User: The target is a LysR family transcriptional regulator from Klebsiella pneumoniae: MQMNLFENIKIFIEIVDAGSFAQAAENLQIHRPAVTKALQQLEQESGVRLLQRTTRRLYLTPEGEEFLSSQQTVALPGRRTAGVVRAGPADPRSAAR

The starting nanobody is: QVQLQESGGGLVQPGGSLRLSCAASGRPFGILAMSWFRQAPGKEREFVAVAIARGSFTFYADSVQGRFTVSRDDAKNTVYLQMNSLKPEDTAVYYCAIVSYVFGHGYTEYWGQGTQVTVSS

Backbone model:
């Protein structure tokens, strides 16, 4: 289980970059249930929800944004735009923009 | 470009402690996760501990939970592993590994050369 951690992180990153589970599975050349399982395992290990899905959209939760935060030495383009909408500061913490 | 240098390994008696360090140089960019793996002779490399998102999320292998603590000093691009209550089965080469990720720019793994930890009477 622990040997899969980096794989699960990589898969989660691809979901975010691709903006969908289906596209992530295609890009990684793995079957779609494996993409879903990787995210579920990562959420179980972290104890939080990382993504939230509505009918047509994926959103990073505030915890998902925190999970993907990284140390950077150079300013990068603003918000994430690859089809995943960041959760706002709304209460509750859900996609409502 | 990015280079990882582990230090702090050595010989220690059972029940003892060691602190491993791993410094990333070469202007690492977008460091997401800093982690430790280990490989005992004749065994596959196994996960030990990881600190993600500046340490906000930490995970441990079951075999080290409660004895080892991972931490980061992001100002120095350094990850630490405090190893307490060491056992002979902790004997291994310990590897530092870093995941870099920047949205739109990709995912990269970097691995260190390893440092030997030997727990023996």
């Amino acid at each position: 289980m622990q040997m899969n951690l980096f794989e699960n992180i990589k898969i989660f990153i691809e979901i975010v970059d691709a903006g969908s589970f289906a596209q992530a599975a295609e890009n990684l050349q793995i079957h779609r249930p494996a993409v879903t399982k990787a995210l579920q395992q990562l959420e179980q290990e972290s104890g939080v929800r990382l993504l939230q899905r509505t009918t047509r959209r994926l959103y990073l939760t505030p915890e998902g944004e925190e999970f993907l935060s990284s140390q950077q030495t150079v300013a990068l383009p603003g918000r994430r735009t690859a089809g995943v909408v960041r959760a706002g500061p709304a209460d509750p913490r859900s996609a409502a923009r | 470009q990015v280079q990882l240098q582990e230090s702090g390994g050595g010989l220690v008696q059972p029940g003892g402690s060691l602190r491993l360090s791993c410094a990333a140089s070469g202007r690492p960019f977008g460091i997401l996760a800093m982690s430790w793996f280990r490989q005992a002779p004749g065994k596959e490399r196994e996960f030990v501990a990881v600190a993600i998102a500046r340490g906000s999320f930490t995970f441990y292998a079951d075999s080290v939970q409660g004895r080892f603590t991972v931490s980061r000093d992001d100002a120095k691009n350094t990850v630490y592993l405090q190893m307490n209550s060491l056992k002979p089965e902790d004997t291994a080469v310990y590897y530092c590994a870093i995941v870099s990720y920047v949205f739109g720019h990709g995912y990269t793994e970097y691995w260190g050369q390893g440092t030997q930890v030997t727990v023996s009477s």

How does it sit on the target?

Advisor: The structures and binding changes described here are all computed, with nothing measured. Numbering is sequential along each chain, not by an antibody scheme.

Binder Phe37, Val99 and their neighbours surround target Phe6, while binder Ile52, Phe57 and Phe59 gather around target Phe67. In CDR3, Tyr101 hydrogen-bonds to target Asp17. In CDR1, Leu32 rests on target Leu68, and the backbone pairs with that of target Gln71. This design is our initial reference, meaning the best so far, which each candidate modifies and is compared with.

User: What do the binder mutations p.Phe29Pro/p.Arg54Phe/p.Val99Thr/p.Phe103Met do?

Advisor: Predicted affinity falls sharply. No reliable pose emerges. Binder Phe29 and Phe103 lose their contacting rings, and a polar threonine replaces the valine beside target Phe6, but no single mutation can be blamed.

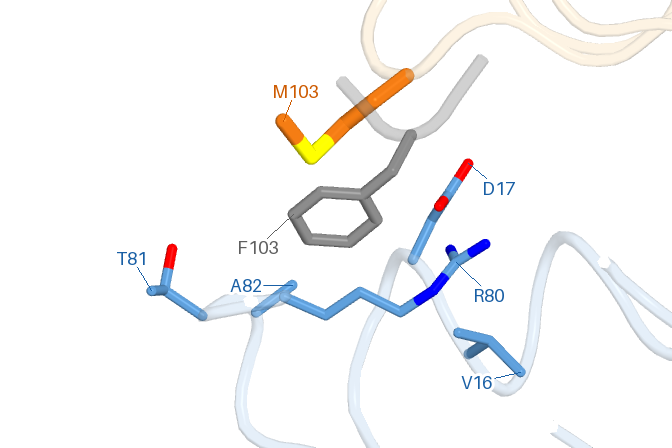
The p.Phe103Met mutation is overlaid on the reference pose, old side chain gray and new orange, with target residues including Asp17 and Ala82 in blue. Here and below, any dashes link polar atoms that lie close in one sampled model; the text follows the consensus of the predictions, so the two can differ.

User: What about p.Leu32Ser/p.Phe59Ile?

Advisor: The modelled interaction gets weaker. Binder Ser32 adds a hydrogen bond to the backbone of target Leu68, but binder Ile59 does not reach target Phe67 as the ring did. CDR1 also loses its backbone bonds to target Gln71.

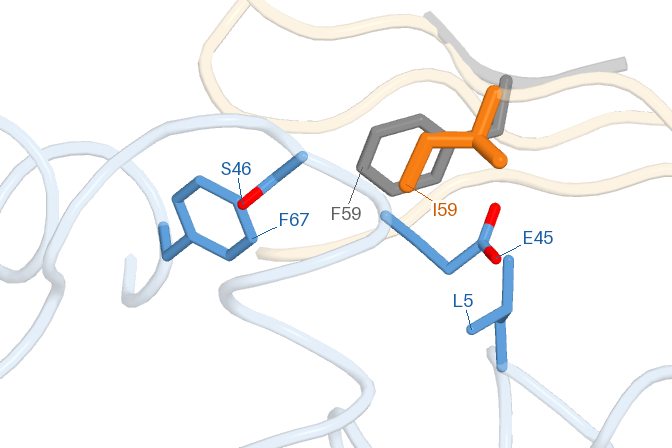
The p.Phe59Ile mutation appears with target Leu5, Glu45, Ser46 and Phe67.

User: And p.Leu32Asn alone?

Advisor: It is predicted to be strongly deleterious. The complex cannot be placed with confidence. Asparagine is close to leucine in size but polar, suggesting that the contact with target Leu68 needs a hydrophobic partner.

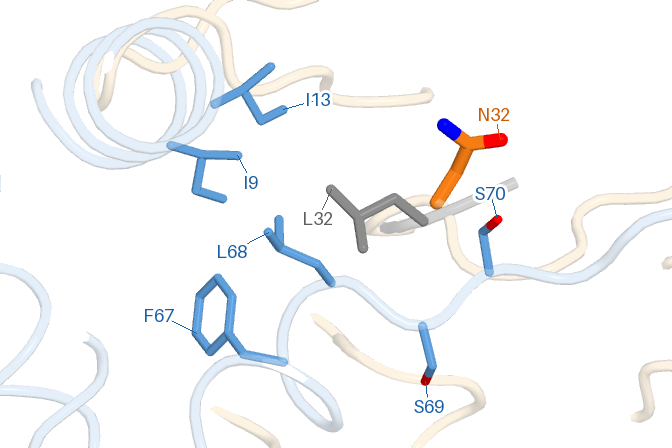
Here p.Leu32Asn is overlaid on the reference pose near target Ile13, Phe67 and Leu68.

User: How does p.Phe29Asp/p.Ile52Val fare?

Advisor: Predicted affinity rises, making this the reference. Binder Asp29 only grazes target Val74 and Leu76, where phenylalanine packed, but binder Val52 keeps target Phe67 and adds Ile9. Binder Leu32, Val50 and Val99 also gain contacts along that Ile9 helix. The nanobody may settle closer there, though either mutation could be responsible.

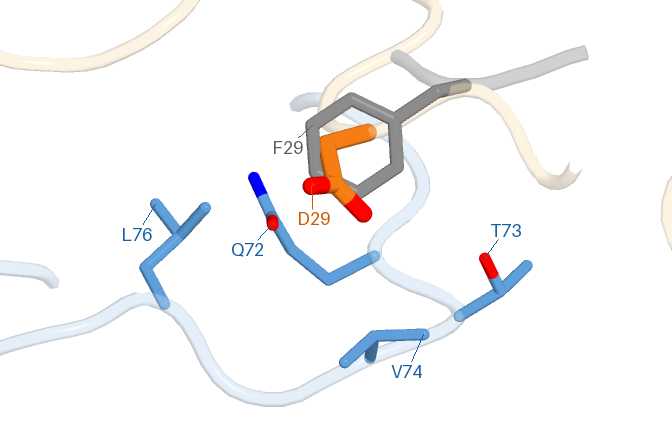
The p.Phe29Asp mutation is shown beside target Gln72, Thr73, Val74 and Leu76.

User: What happens with p.Asp29Tyr/p.Ala33Ile?

Advisor: The pair is predicted to be deleterious. Binder Tyr29 finds no stable partner. Binder Ile33 reaches target Phe6 and Ile9, but binder Val52 loses the latter, so the added bulk may displace a neighbour.

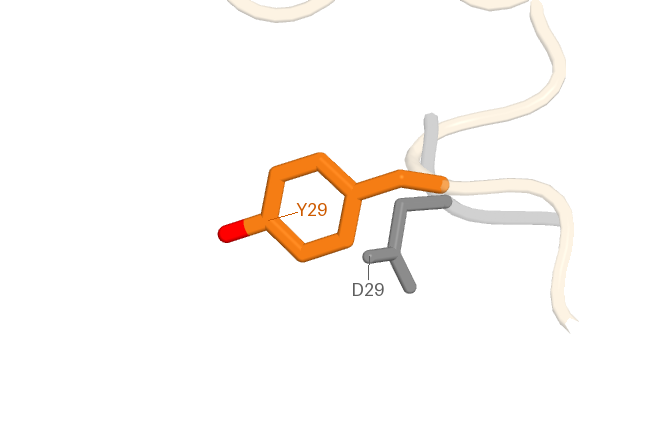
This view shows p.Asp29Tyr, with the reference binder overlaid on the new pose.

User: And p.Phe59Ile/p.Tyr101Arg/p.Phe103Asp/p.Gly106Thr?

Advisor: The modelled interaction gets much weaker. There is no dependable pose to inspect, but removing three interface aromatics, two in exchange for charged residues, plausibly costs too much packing.

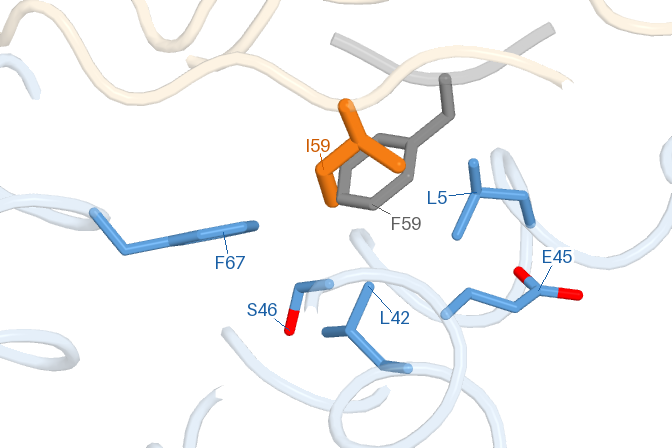
The p.Phe59Ile mutation is drawn with target Leu5, Leu42, Glu45, Ser46 and Phe67.

User: What comes of p.Arg27Gly/p.Ile31Val/p.Val52Ile/p.Ile98Thr?

Advisor: Predicted affinity falls. Binder position 31 loses its backbone bond to target Gln71, while the restored binder Ile52 touches the same residues as valine. The lost bond may matter, but its effect is not isolated.

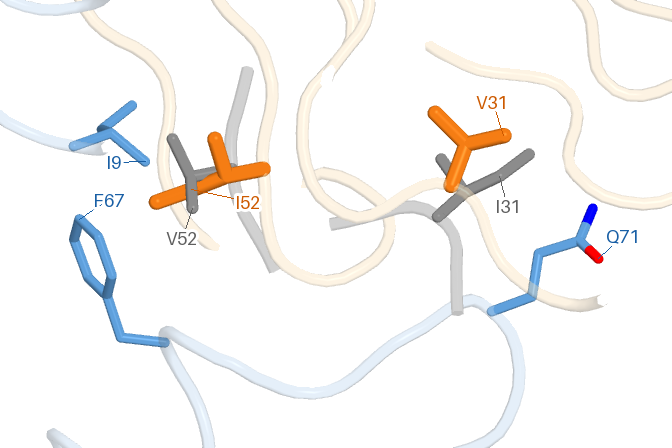
Both p.Val52Ile and p.Ile31Val appear with target Ile9, Phe67 and Gln71.

User: What does p.Val99Ile do?

Advisor: The modelled interaction gets stronger, and this candidate becomes the reference. In CDR3, Ile99 retains target Phe6 and Lys10 and also reaches Ile9. One extra carbon probably fills hydrophobic space against the helix while preserving valine's branched shape.

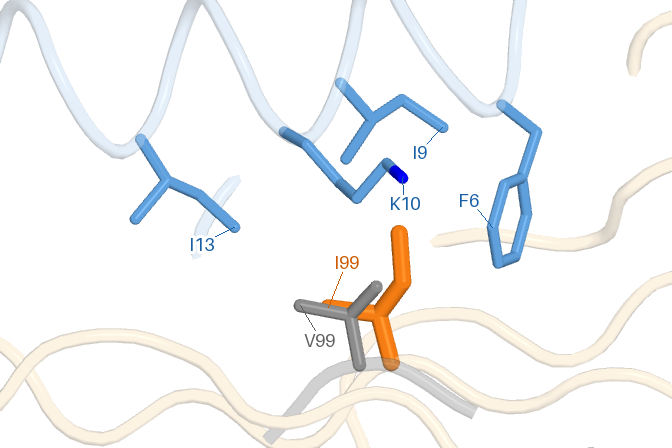
The p.Val99Ile mutation is shown among target Phe6, Ile9, Lys10 and Ile13.

User: How about p.Asp29Ser/p.Ala53Val/p.Arg54Met/p.Phe59Ile?

Advisor: Predicted affinity falls steeply. The pose shifts, and binder positions 53 and 59 both leave target Phe67. Binder Met54 picks up that ring and target Glu63, apparently without making up for the original CDR2 arrangement.

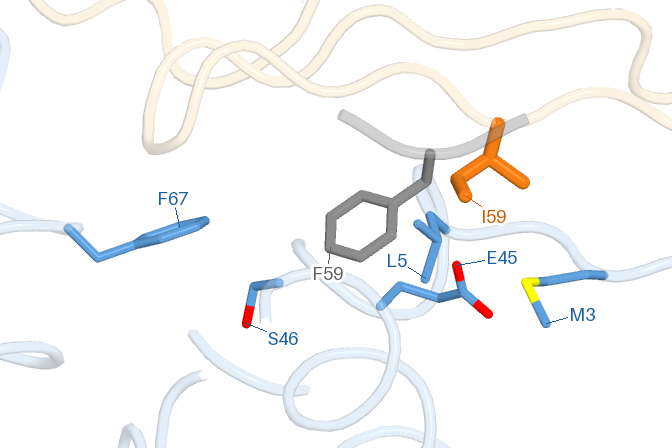
Here p.Phe59Ile appears with target Met3, Leu5, Glu45, Ser46 and Phe67.

User: And p.Val52Leu/p.Gly106Arg?

Advisor: This combination is predicted to be deleterious. Binder Arg106 gains a salt bridge to target Glu14, and binder Leu52 keeps valine's partners. However, binder Tyr101 loses target Leu68 and binder Phe103 loses target Arg86, so disturbed CDR3 packing may outweigh the new charge pair.

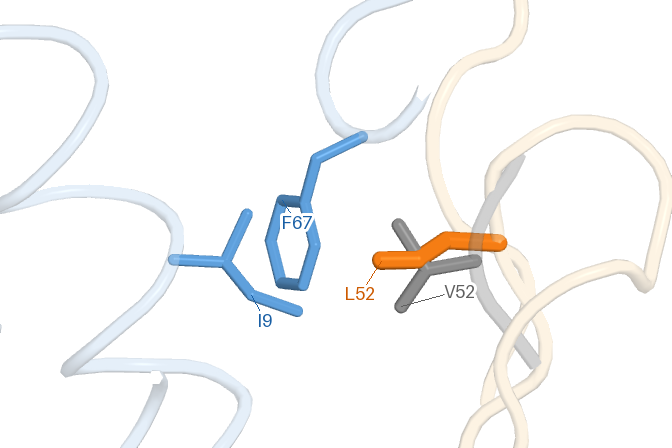
The p.Val52Leu mutation is drawn beside target Ile9 and Phe67.

User: What is the effect of p.Ala97Glu/p.Tyr101Ile/p.Gly104Gln/p.Gly106Ala?

Advisor: The modelled interaction gets far weaker. Binder Ile101 keeps none of tyrosine's contacts with target Ile13, Asp17, Leu68 and Ser70, although binder Gln104 reaches target Arg79. Binder Glu97 also puts a charge against target Phe6, another likely cost.

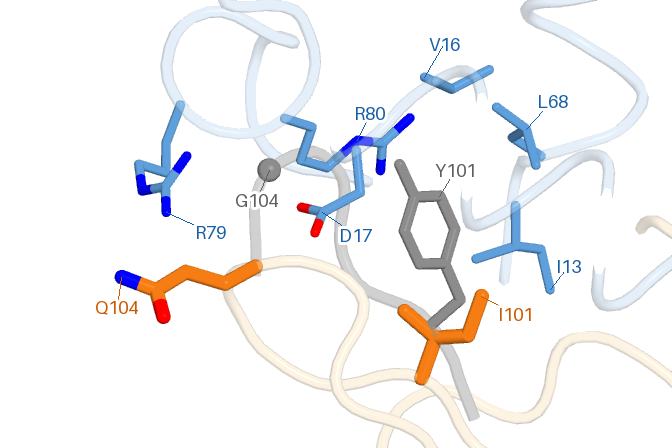
Both p.Tyr101Ile and p.Gly104Gln appear with target residues including Ile13, Asp17, Leu68 and Arg79.

User: What about p.Leu32Phe?

Advisor: Predicted affinity falls sharply. The ring adds target Ile9 and Phe67 to leucine's partners, yet binder Val52 and Ile99 both lose target Ile9, which suggests crowding. Taken with asparagine, this points to a site suited to a medium-sized hydrophobic side chain.

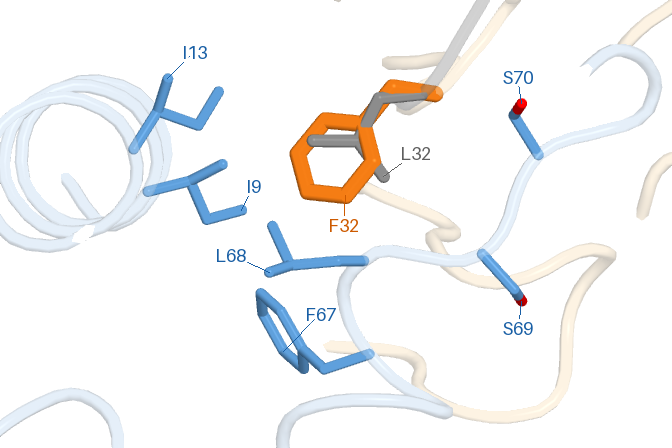
The p.Leu32Phe mutation is shown near target Ile9, Ile13, Phe67 and Leu68.

User: And p.Pro28Thr?

Advisor: It is predicted to be neutral, so the reference stays. This CDR1 position merely trades a glancing contact with target Thr73 for one with Gln71, consistent with a peripheral role.

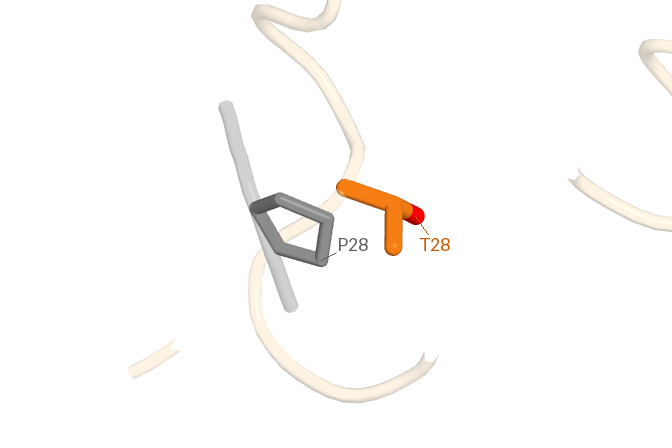
This close-up shows p.Pro28Thr.

User: How does p.Arg54Asp fare?

Advisor: Predicted affinity is about unchanged, and the mutation is not kept. Either side chain only brushes target Gln71, which may explain why reversing the charge is tolerated, even with some neighbouring CDR2 packing lost.

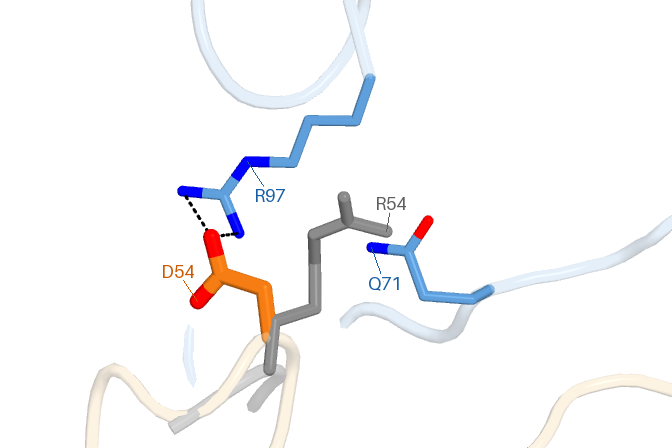
The p.Arg54Asp mutation appears with target Gln71 and Arg97.

User: What happens with p.Pro28Thr/p.Ala53Ser/p.Ser100Asp/p.Glu109Asp?

Advisor: The set is predicted to be beneficial and becomes the reference. Binder Ser53 stays against target Phe67 and adds a hydrogen bond to the backbone of target Glu66. Binder Asp109 preserves the salt bridge to target Lys10, while binder Thr28 and Asp100 have no persistent partners. The new bond is a plausible contributor, but the credit cannot be divided.

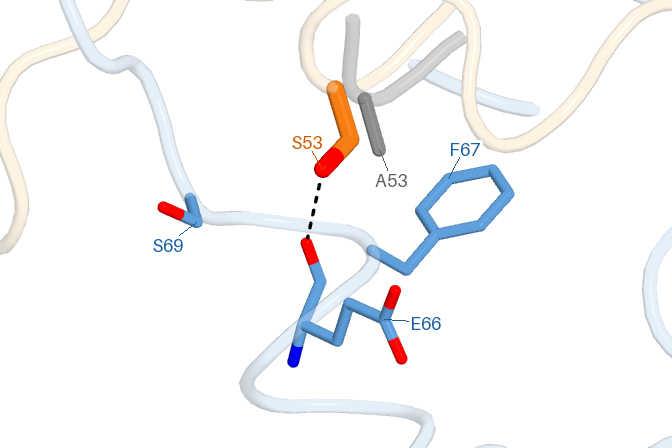
The p.Ala53Ser mutation is drawn with target Glu66, Phe67 and Ser69.

User: And p.Ile99Tyr/p.Tyr101Trp?

Advisor: The modelled interaction gets much weaker. Binder Tyr99 loses target Ile9, and binder Trp101 keeps its packing but lacks the hydrogen bonds to target Asp17 and Ser70. Either replacement may be too bulky.

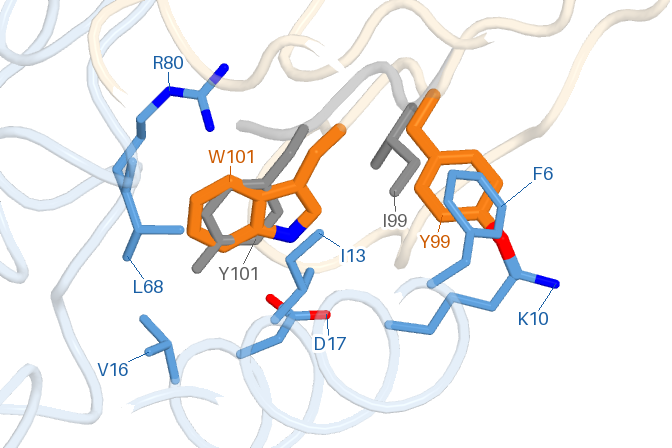
Both p.Tyr101Trp and p.Ile99Tyr appear near target Phe6, Lys10, Ile13, Asp17 and Leu68.

User: What does p.Thr28Gln/p.Ile99Tyr do?

Advisor: It is predicted to be strongly deleterious. Binder Gln28 hardly meets the target, while binder Tyr99 exchanges target Ile9 for Ile13. The unchanged binder Tyr101 loses target Asp17 and Leu68, suggesting that a ring at 99 pushes it aside.

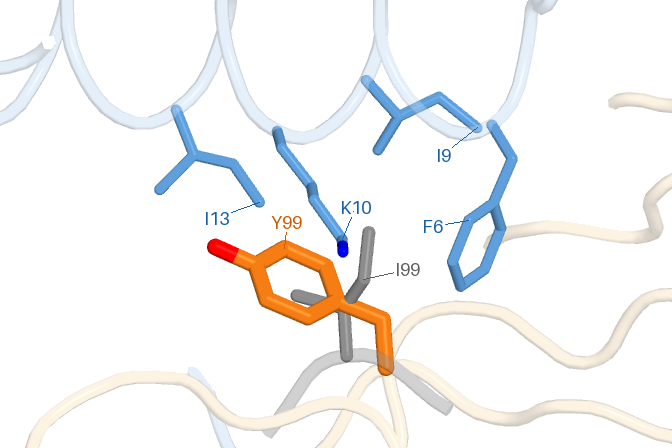
The p.Ile99Tyr mutation is shown with target Phe6, Ile9, Lys10 and Ile13.

User: How about p.Phe103Tyr/p.Gly104Tyr?

Advisor: Predicted affinity holds roughly level, and the reference stays. Binder position 103 moves from target Val16, Arg79 and Thr81 to Leu60, Glu65 and Leu68. Binder Tyr104 adds hydrogen bonds with target Asp17 and Val84. The contacts do not explain why this brings no gain.

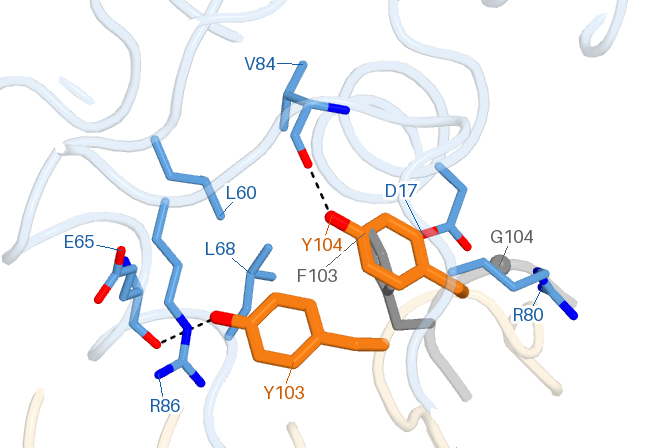
Both p.Phe103Tyr and p.Gly104Tyr appear near target Asp17, Leu60, Glu65, Leu68 and Val84.

User: Which design is best overall?

Advisor: The one carrying p.Pro28Thr/p.Phe29Asp/p.Ile52Val/p.Ala53Ser/p.Val99Ile/p.Ser100Asp/p.Glu109Asp. Its predicted affinity is far above the starting design's, and its interface is confidently modelled.

Its sequence is: QVQLQESGGGLVQPGGSLRLSCAASGRTDGILAMSWFRQAPGKEREFVAVAVSRGSFTFYADSVQGRFTVSRDDAKNTVYLQMNSLKPEDTAVYYCAIIDYVFGHGYTDYWGQGTQVTVSS

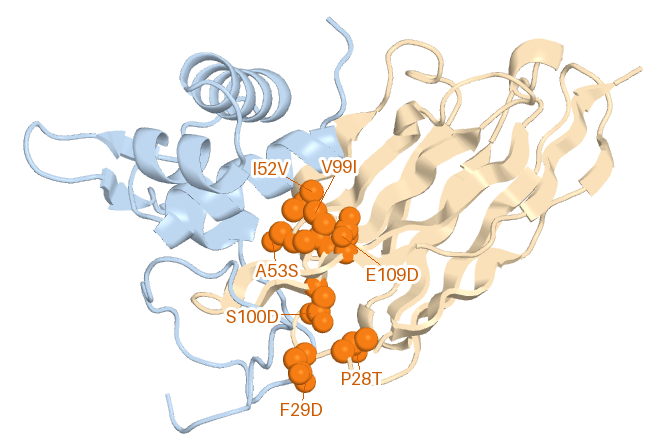
The whole final complex shows the target in pale blue and the binder in pale orange, with side chains changed from the start as orange spheres.

User: What does this target want from a binder?

Advisor: The predictions favor closely fitted hydrophobic cover over target Phe6, Ile9, Ile13, Phe67 and Leu68. On the binder, that means moderate aliphatic side chains at Leu32, Ile99 and probably Val52, flanked by aromatic Phe37, Phe47, Phe57 and Phe59. The evidence is cleanest at 32 and 99, where mutations occur alone.

Around that core, the favored design pairs binder Tyr101 with target Asp17, binder Ser53 with the backbone of target Glu66, and an acidic binder residue 109 with target Lys10. Binder positions 28 and 54 tolerate some change.

The predictions argue against polar or aromatic residues at binder position 32 and, from combined mutations only, against tyrosine at 99 or replacing binder Phe59 or Tyr101. They favor new contacts that leave the packing of neighbouring core residues intact.